# Substitutions in a minibinder against a Galactobacter cysteine methyltransferase

A tryptophan sits among hydrophobic side chains, bordered by arginines, at the binding site on the target, a cysteine methyltransferase from Galactobacter. All structures and outcomes here are computed and have not been tested experimentally.

Target: MPAFPDPESIDEAVYRVLEAVPAGRVTSYGAVAELLGLSTPRRPAAAMRRAPDGLPWWRLIRADGTLPPTLLARAREHREREGTPHGTLGAQPSARWEPTPEEVDAILARLDELREPSA

Starting 93-residue binder: PRRRRRRRYRGAGAISPEIRRQIIYDFLEEYFRALLRRLARASDDEFDELYNYFLEELLEFENDGFFNDEAARRILRRQLRLLRRLRRRRRAA

Backbone model:
């Protein structure tokens, strides 16, 4: 499996995975890293520093289902609007996004162009 | 025409740079804490491999240009201190 050629391609891949998460579902930094073949959840977290406006950041959570305390209130509005199963500390386990093999294949196919050099 | 337009999400808006940084550091601190817990529980056979993995993670954190402020340096120093203490305890046992 070829690596991504540069940090910007990794960032874009993270954003595309997050955009693929359905409304009302959540995923973790670790799950994103695993899907992309990255060795650490640190990489998807780092991508958030340049996250574009409108990215559904509230769908990206810690491995235990929580969000950082500074974001809980802001995320709640999004979760209520989207029907995300949640409690006071974050998303419930039933909100976990579990894509089908077909969905995974489609996502990975859209990422293949990011793994190729520009020239 | 230019094609560098960022996505806009109706109603939600952007996250300020300061909040974005706080989000990232909160997640990284939790990640490093989880690695320390795994290392503390590691068998003798697994300890050195996991220790080297964690050390490599800290070196990558240090070398990332985004993480060059005082908050990042404090996180790094704390994690290195805890990592060295854990190795000393393992060797003493």

The binder's first helix lies across target Y29, M48, R49 and L71. The preceding loop reaches target W57, and the second helix meets target T40 and R42. Residues belong to the binder unless labelled as the target's. Each variant is made from the current lead, initially the starting design.

1. Carrying R7->K/I24->R/D26->S/Y31->E, the binder is predicted to bind less well. No reliable pose emerges. In the current lead, first-helix I24 rests on target M48 and R49, D26 meets target P68, and Y31 hydrogen-bonds to target T40. An arginine beside target R49 may be repelled, but the substitutions cannot be judged separately.

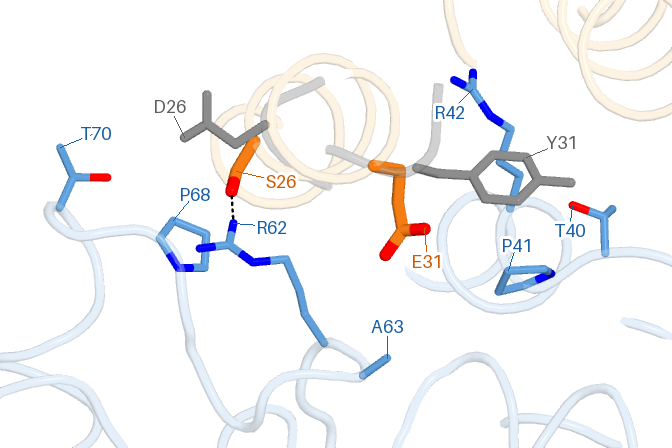
Y31->E and D26->S near target T40, P41 and P68, with old side chains gray, new ones orange and target residues blue. Here and below, any dashes link polar atoms that lie close in one sampled model; the description keeps to bonds found in a majority of the models.

2. Introducing E60->L leaves predicted affinity about the same, and the current lead stays. This second-helix position loses its salt bridge to target R42. The pose shifts and E18 pairs with target R74, which may compensate.

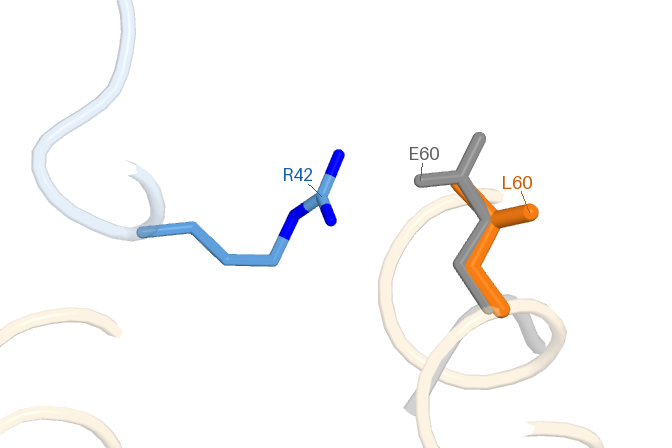
E60->L beside target R42, with the old binder laid onto the new pose.

3. With R7->N/Y9->T, predicted affinity is retained, and the current lead is kept. Loop position 7 has no steady contact either way, while position 9 lets go of target W58 and R81. The shifted pose brings I19 against target W57, perhaps offsetting the loss.

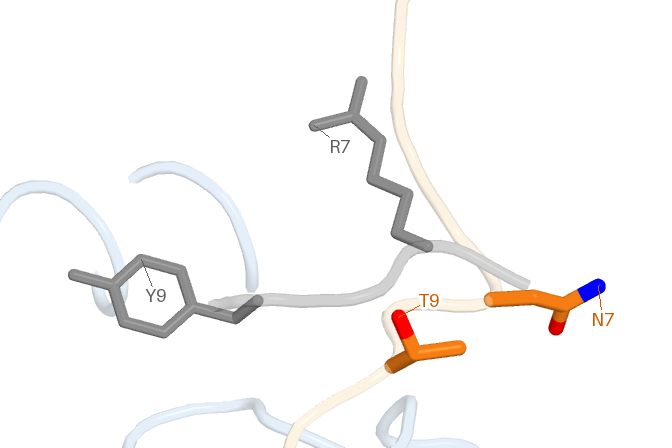
Y9->T and R7->N, with the old binder laid onto the new pose.

4. For R7->D/R20->N/D26->E/E60->T, modelled binding deteriorates. The binder cannot be placed with confidence. First-helix R20 previously hydrogen-bonds to the backbone of target A51, which asparagine may be too short to reach, although any of the substitutions could contribute.

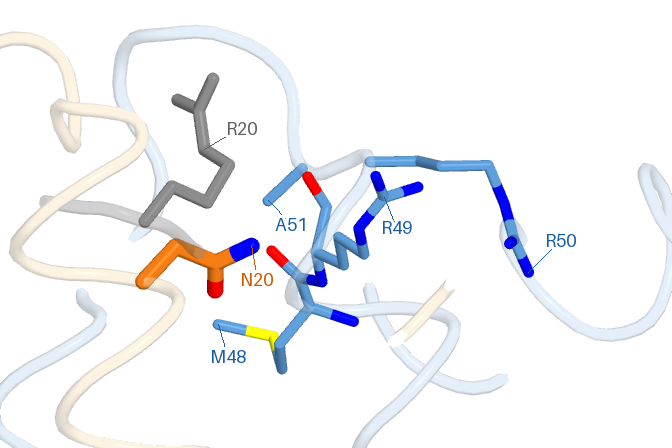
R20->N near target M48, R49, R50 and A51.

5. When D26->P is introduced, the predicted complex is weaker. Its geometry is uncertain. D26 meets target P68 from within the first helix, where proline, lacking a backbone amide hydrogen, probably disrupts the helix.

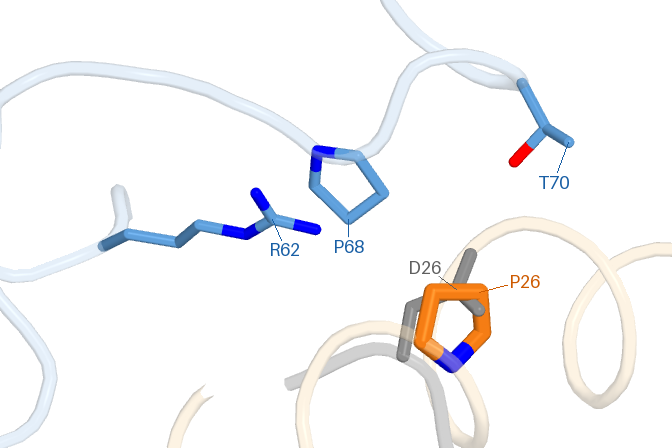
D26->P, laid onto the earlier pose, near target R62, P68 and T70.

6. In this binder, F66->G boosts predicted binding, and the variant becomes the current lead. The phenylalanine, in the loop after the second helix, leans on target R49, whereas glycine only grazes it. Lost contact does not explain the gain, though a smaller, more flexible residue may let the loop settle.

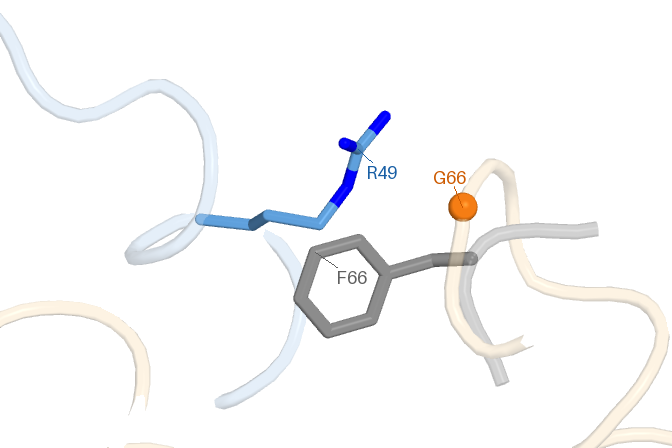
F66->G beside target R49.

7. Carrying S16->G/E57->L, the binder is greatly impaired in predicted binding. No dependable pose is found. Loop residue S16 only brushes target R74, but second-helix E57 hydrogen-bonds to target T40 and pairs with target R42. Leucine can do neither, making it the likelier cause, though glycine may also loosen the loop.

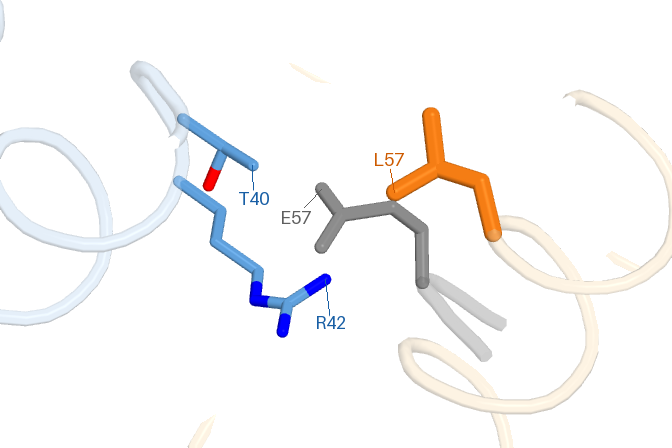
E57->L beside target T40 and R42.

8. Introducing F27->Y decreases predicted affinity. The variant's placement is unresolved. First-helix F27 fits among target Y29, P41, R42 and A45, a pocket that may offer neither room nor a partner for an added hydroxyl.

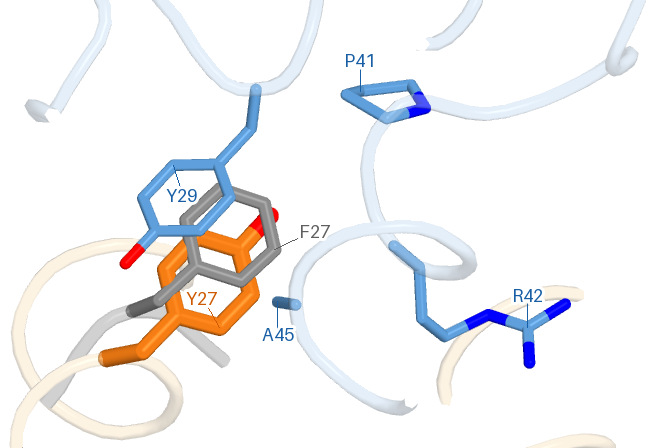
F27->Y among target Y29, P41, R42 and A45.

9. With R20->Q, computed affinity improves, and the substitution is carried forward. Arginine's salt bridge to target D53 disappears, but in a shifted pose glutamine hydrogen-bonds to the backbone of target M48 as well as A51. A neutral donor plausibly suits this backbone while removing positive charge near target R49.

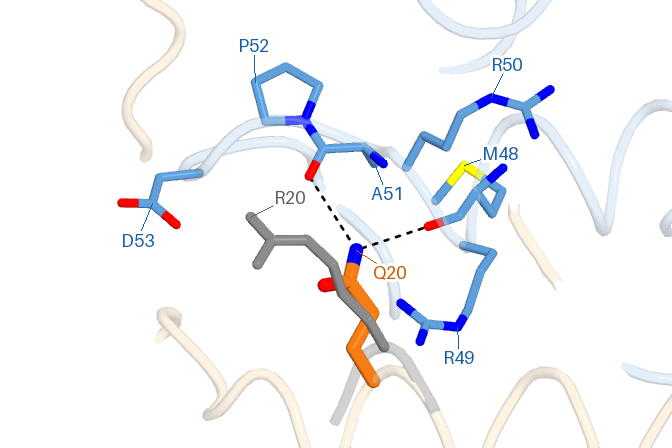
R20->Q near target M48, R49, A51 and D53.

10. For R5->Y/I15->M/I19->L/I24->V, modelled binding improves, and all four are kept. In the loop, Y5 gains contact with target E12 and L114, while M15 keeps target W57 and adds target A51 and P52. In the first helix, position 19 moves from target L71 to target W57 and R74, and V24 stays on target M48 and R49. Better nonpolar coverage around the tryptophan may help, but no substitution is isolated.

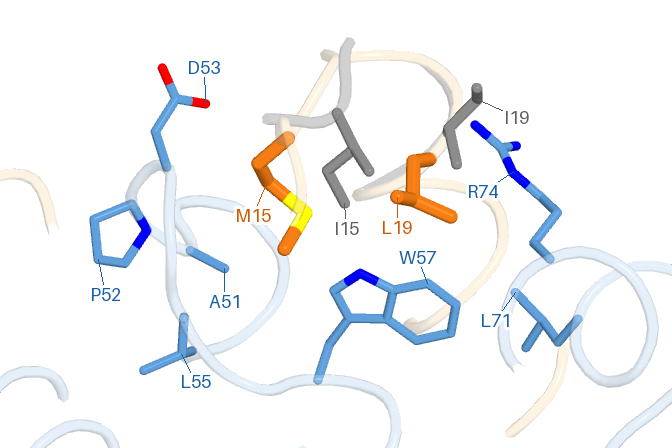
I15->M and I19->L near target A51, W57 and R74, with the old binder laid onto the new pose.

11. When R2->L/A12->L/Q20->L/D64->P is introduced, the predicted complex is far weaker. Leucine cannot reproduce the hydrogen bond from Q20 to target A51. Loop positions 2 and 64 lose salt bridges to target E8 and R42, respectively. Together these losses appear to outweigh a new backbone hydrogen bond from L12 to target H78.

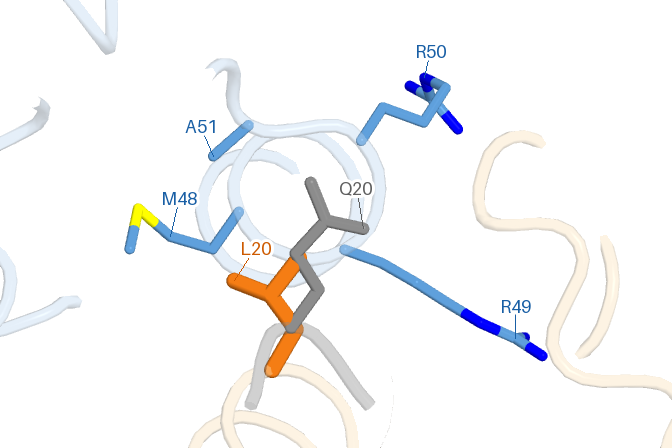
Q20->L near target M48, R49, R50 and A51.

12. In this binder, R4->Q does not appreciably alter predicted binding and is not adopted. Neither side chain at this loop position contacts the target steadily.

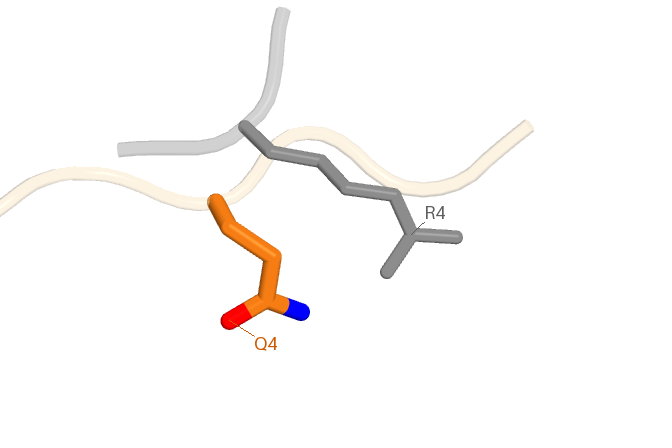
R4->Q, with no target residue close enough to draw.

13. Carrying R21->N/E30->D, the binder is greatly improved in predicted binding and becomes the current lead. Both positions lie in the first helix. R21 has no steady contact, whereas N21 hydrogen-bonds to target R49. E30 merely touches target R62, whereas the shorter D30 forms a salt bridge with it. Both changes seem suited to an arginine-rich surface, and their shares of the gain are unknown.

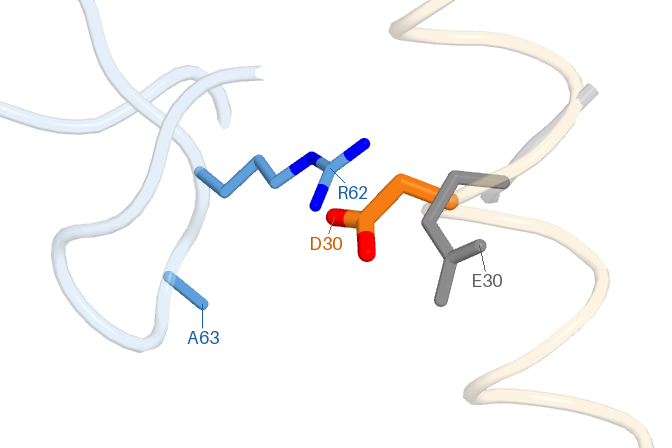
E30->D beside target R62 and A63.

14. Introducing R6->A/P17->D sharply decreases predicted affinity. Neither original residue contacts the target steadily, so direct contacts explain little. The pose shifts, and Y9 and G13 lose their hold on target G54. Proline at the start of the first helix may help orient the preceding loop, although position 6 could also matter.

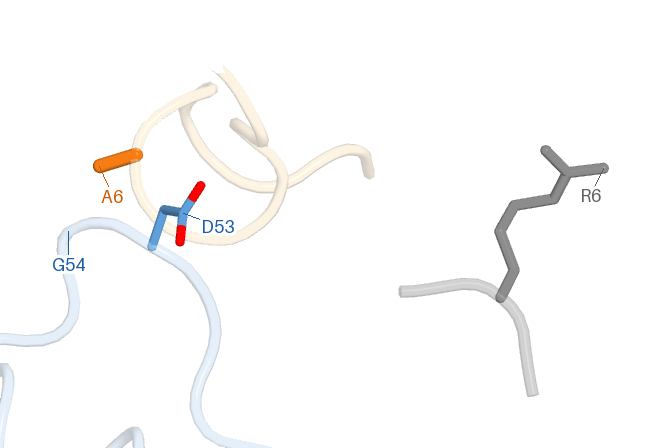
R6->A near target D53 and G54, with the old binder laid onto the new pose.

15. With N68->A, computed affinity is retained, and the current lead stands. This loop position has no steady target contact before or after.

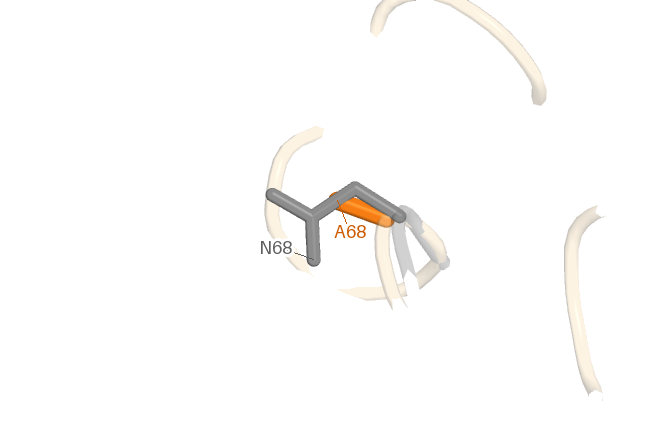
N68->A, with no target residue close enough to draw.

16. For E60->L, modelled binding now deteriorates. Leucine still lies against target R42 but cannot form the salt bridge. The same substitution is neutral in variant 2, where the pose shifts. Here E57 no longer pairs with target R42 in the current lead, so the charge of E60 may matter more.

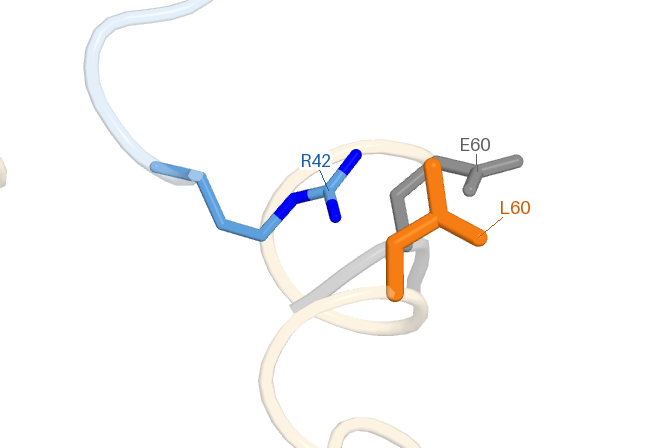
E60->L beside target R42.

17. When G13->A is introduced, the predicted complex is far weaker. The loop's backbone hydrogen bond to target G54 survives, so the local contact does not explain the drop. Elsewhere, Q20 loses its hydrogen bond to target R49, and F67 leaves target A45. Glycine may permit a loop conformation that alanine strains.

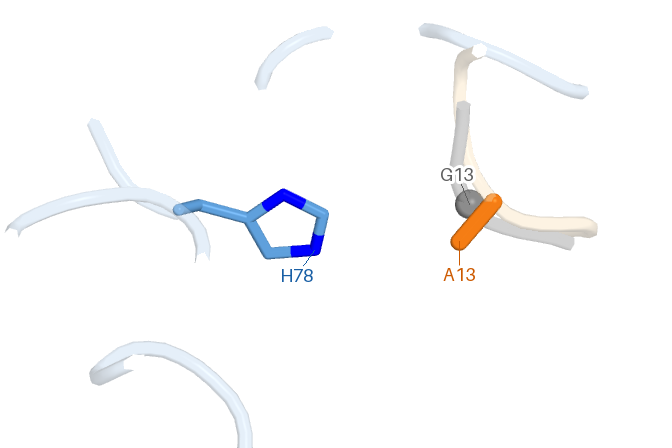
G13->A near target H78.

18. In this binder, R8->L/M15->V/F27->L/Y31->F greatly reduces predicted binding. No trustworthy pose results. In the current lead, M15 covers target A51 and W57, F27 sits among target Y29, P41 and A45, and Y31 meets target P41. Smaller side chains may underfill these sites, but their effects cannot be separated.

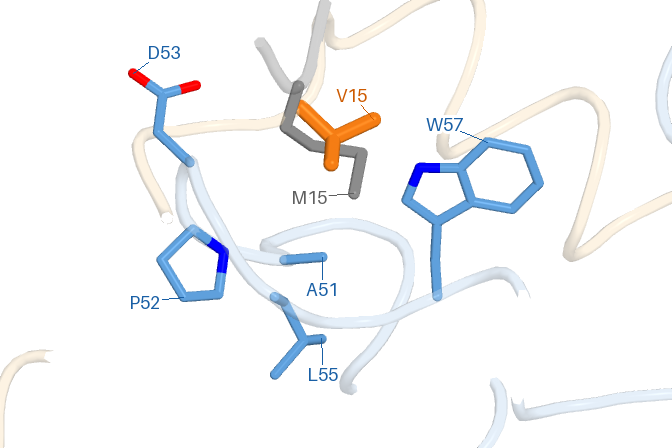
M15->V, laid onto the earlier pose, near target A51, P52 and W57.

The best design is variant 13, predicted to bind far better than the start, with a confidently modelled interface. It carries R5->Y/I15->M/I19->L/R20->Q/R21->N/I24->V/E30->D/F66->G.

Final binder: PRRRYRRRYRGAGAMSPELQNQIVYDFLEDYFRALLRRLARASDDEFDELYNYFLEELLEFENDGGFNDEAARRILRRQLRLLRRLRRRRRAA

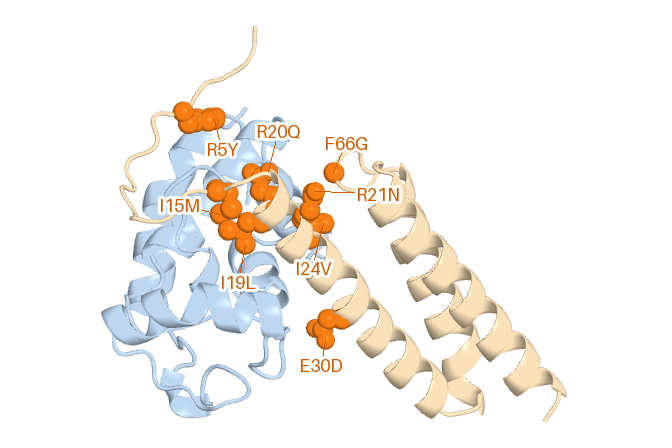
The final complex, with the target pale blue, the binder pale orange and side chains that differ from the start as orange spheres.

The predictions favor a nonpolar center: M15, L19 and I23 around target W57, V24 on target M48, and phenylalanine at 27 against target Y29, P41 and A45. Near target R49, they favor the neutral hydrogen-bonding residues Q20 and N21. Acidic side chains suit the rim, with E18 facing target R74, D26 and D30 facing target R62, E57 at target T40, and E60 and D64 facing target R42.

Single substitutions give the clearest support to G13, Q20, F27, G66 and, in the final context, E60. The predictions disfavor proline at 26, tyrosine at 27 and alanine at 13. Combined substitutions also suggest avoiding arginine at 24, leucine at 20 or 57, and the loss of P17.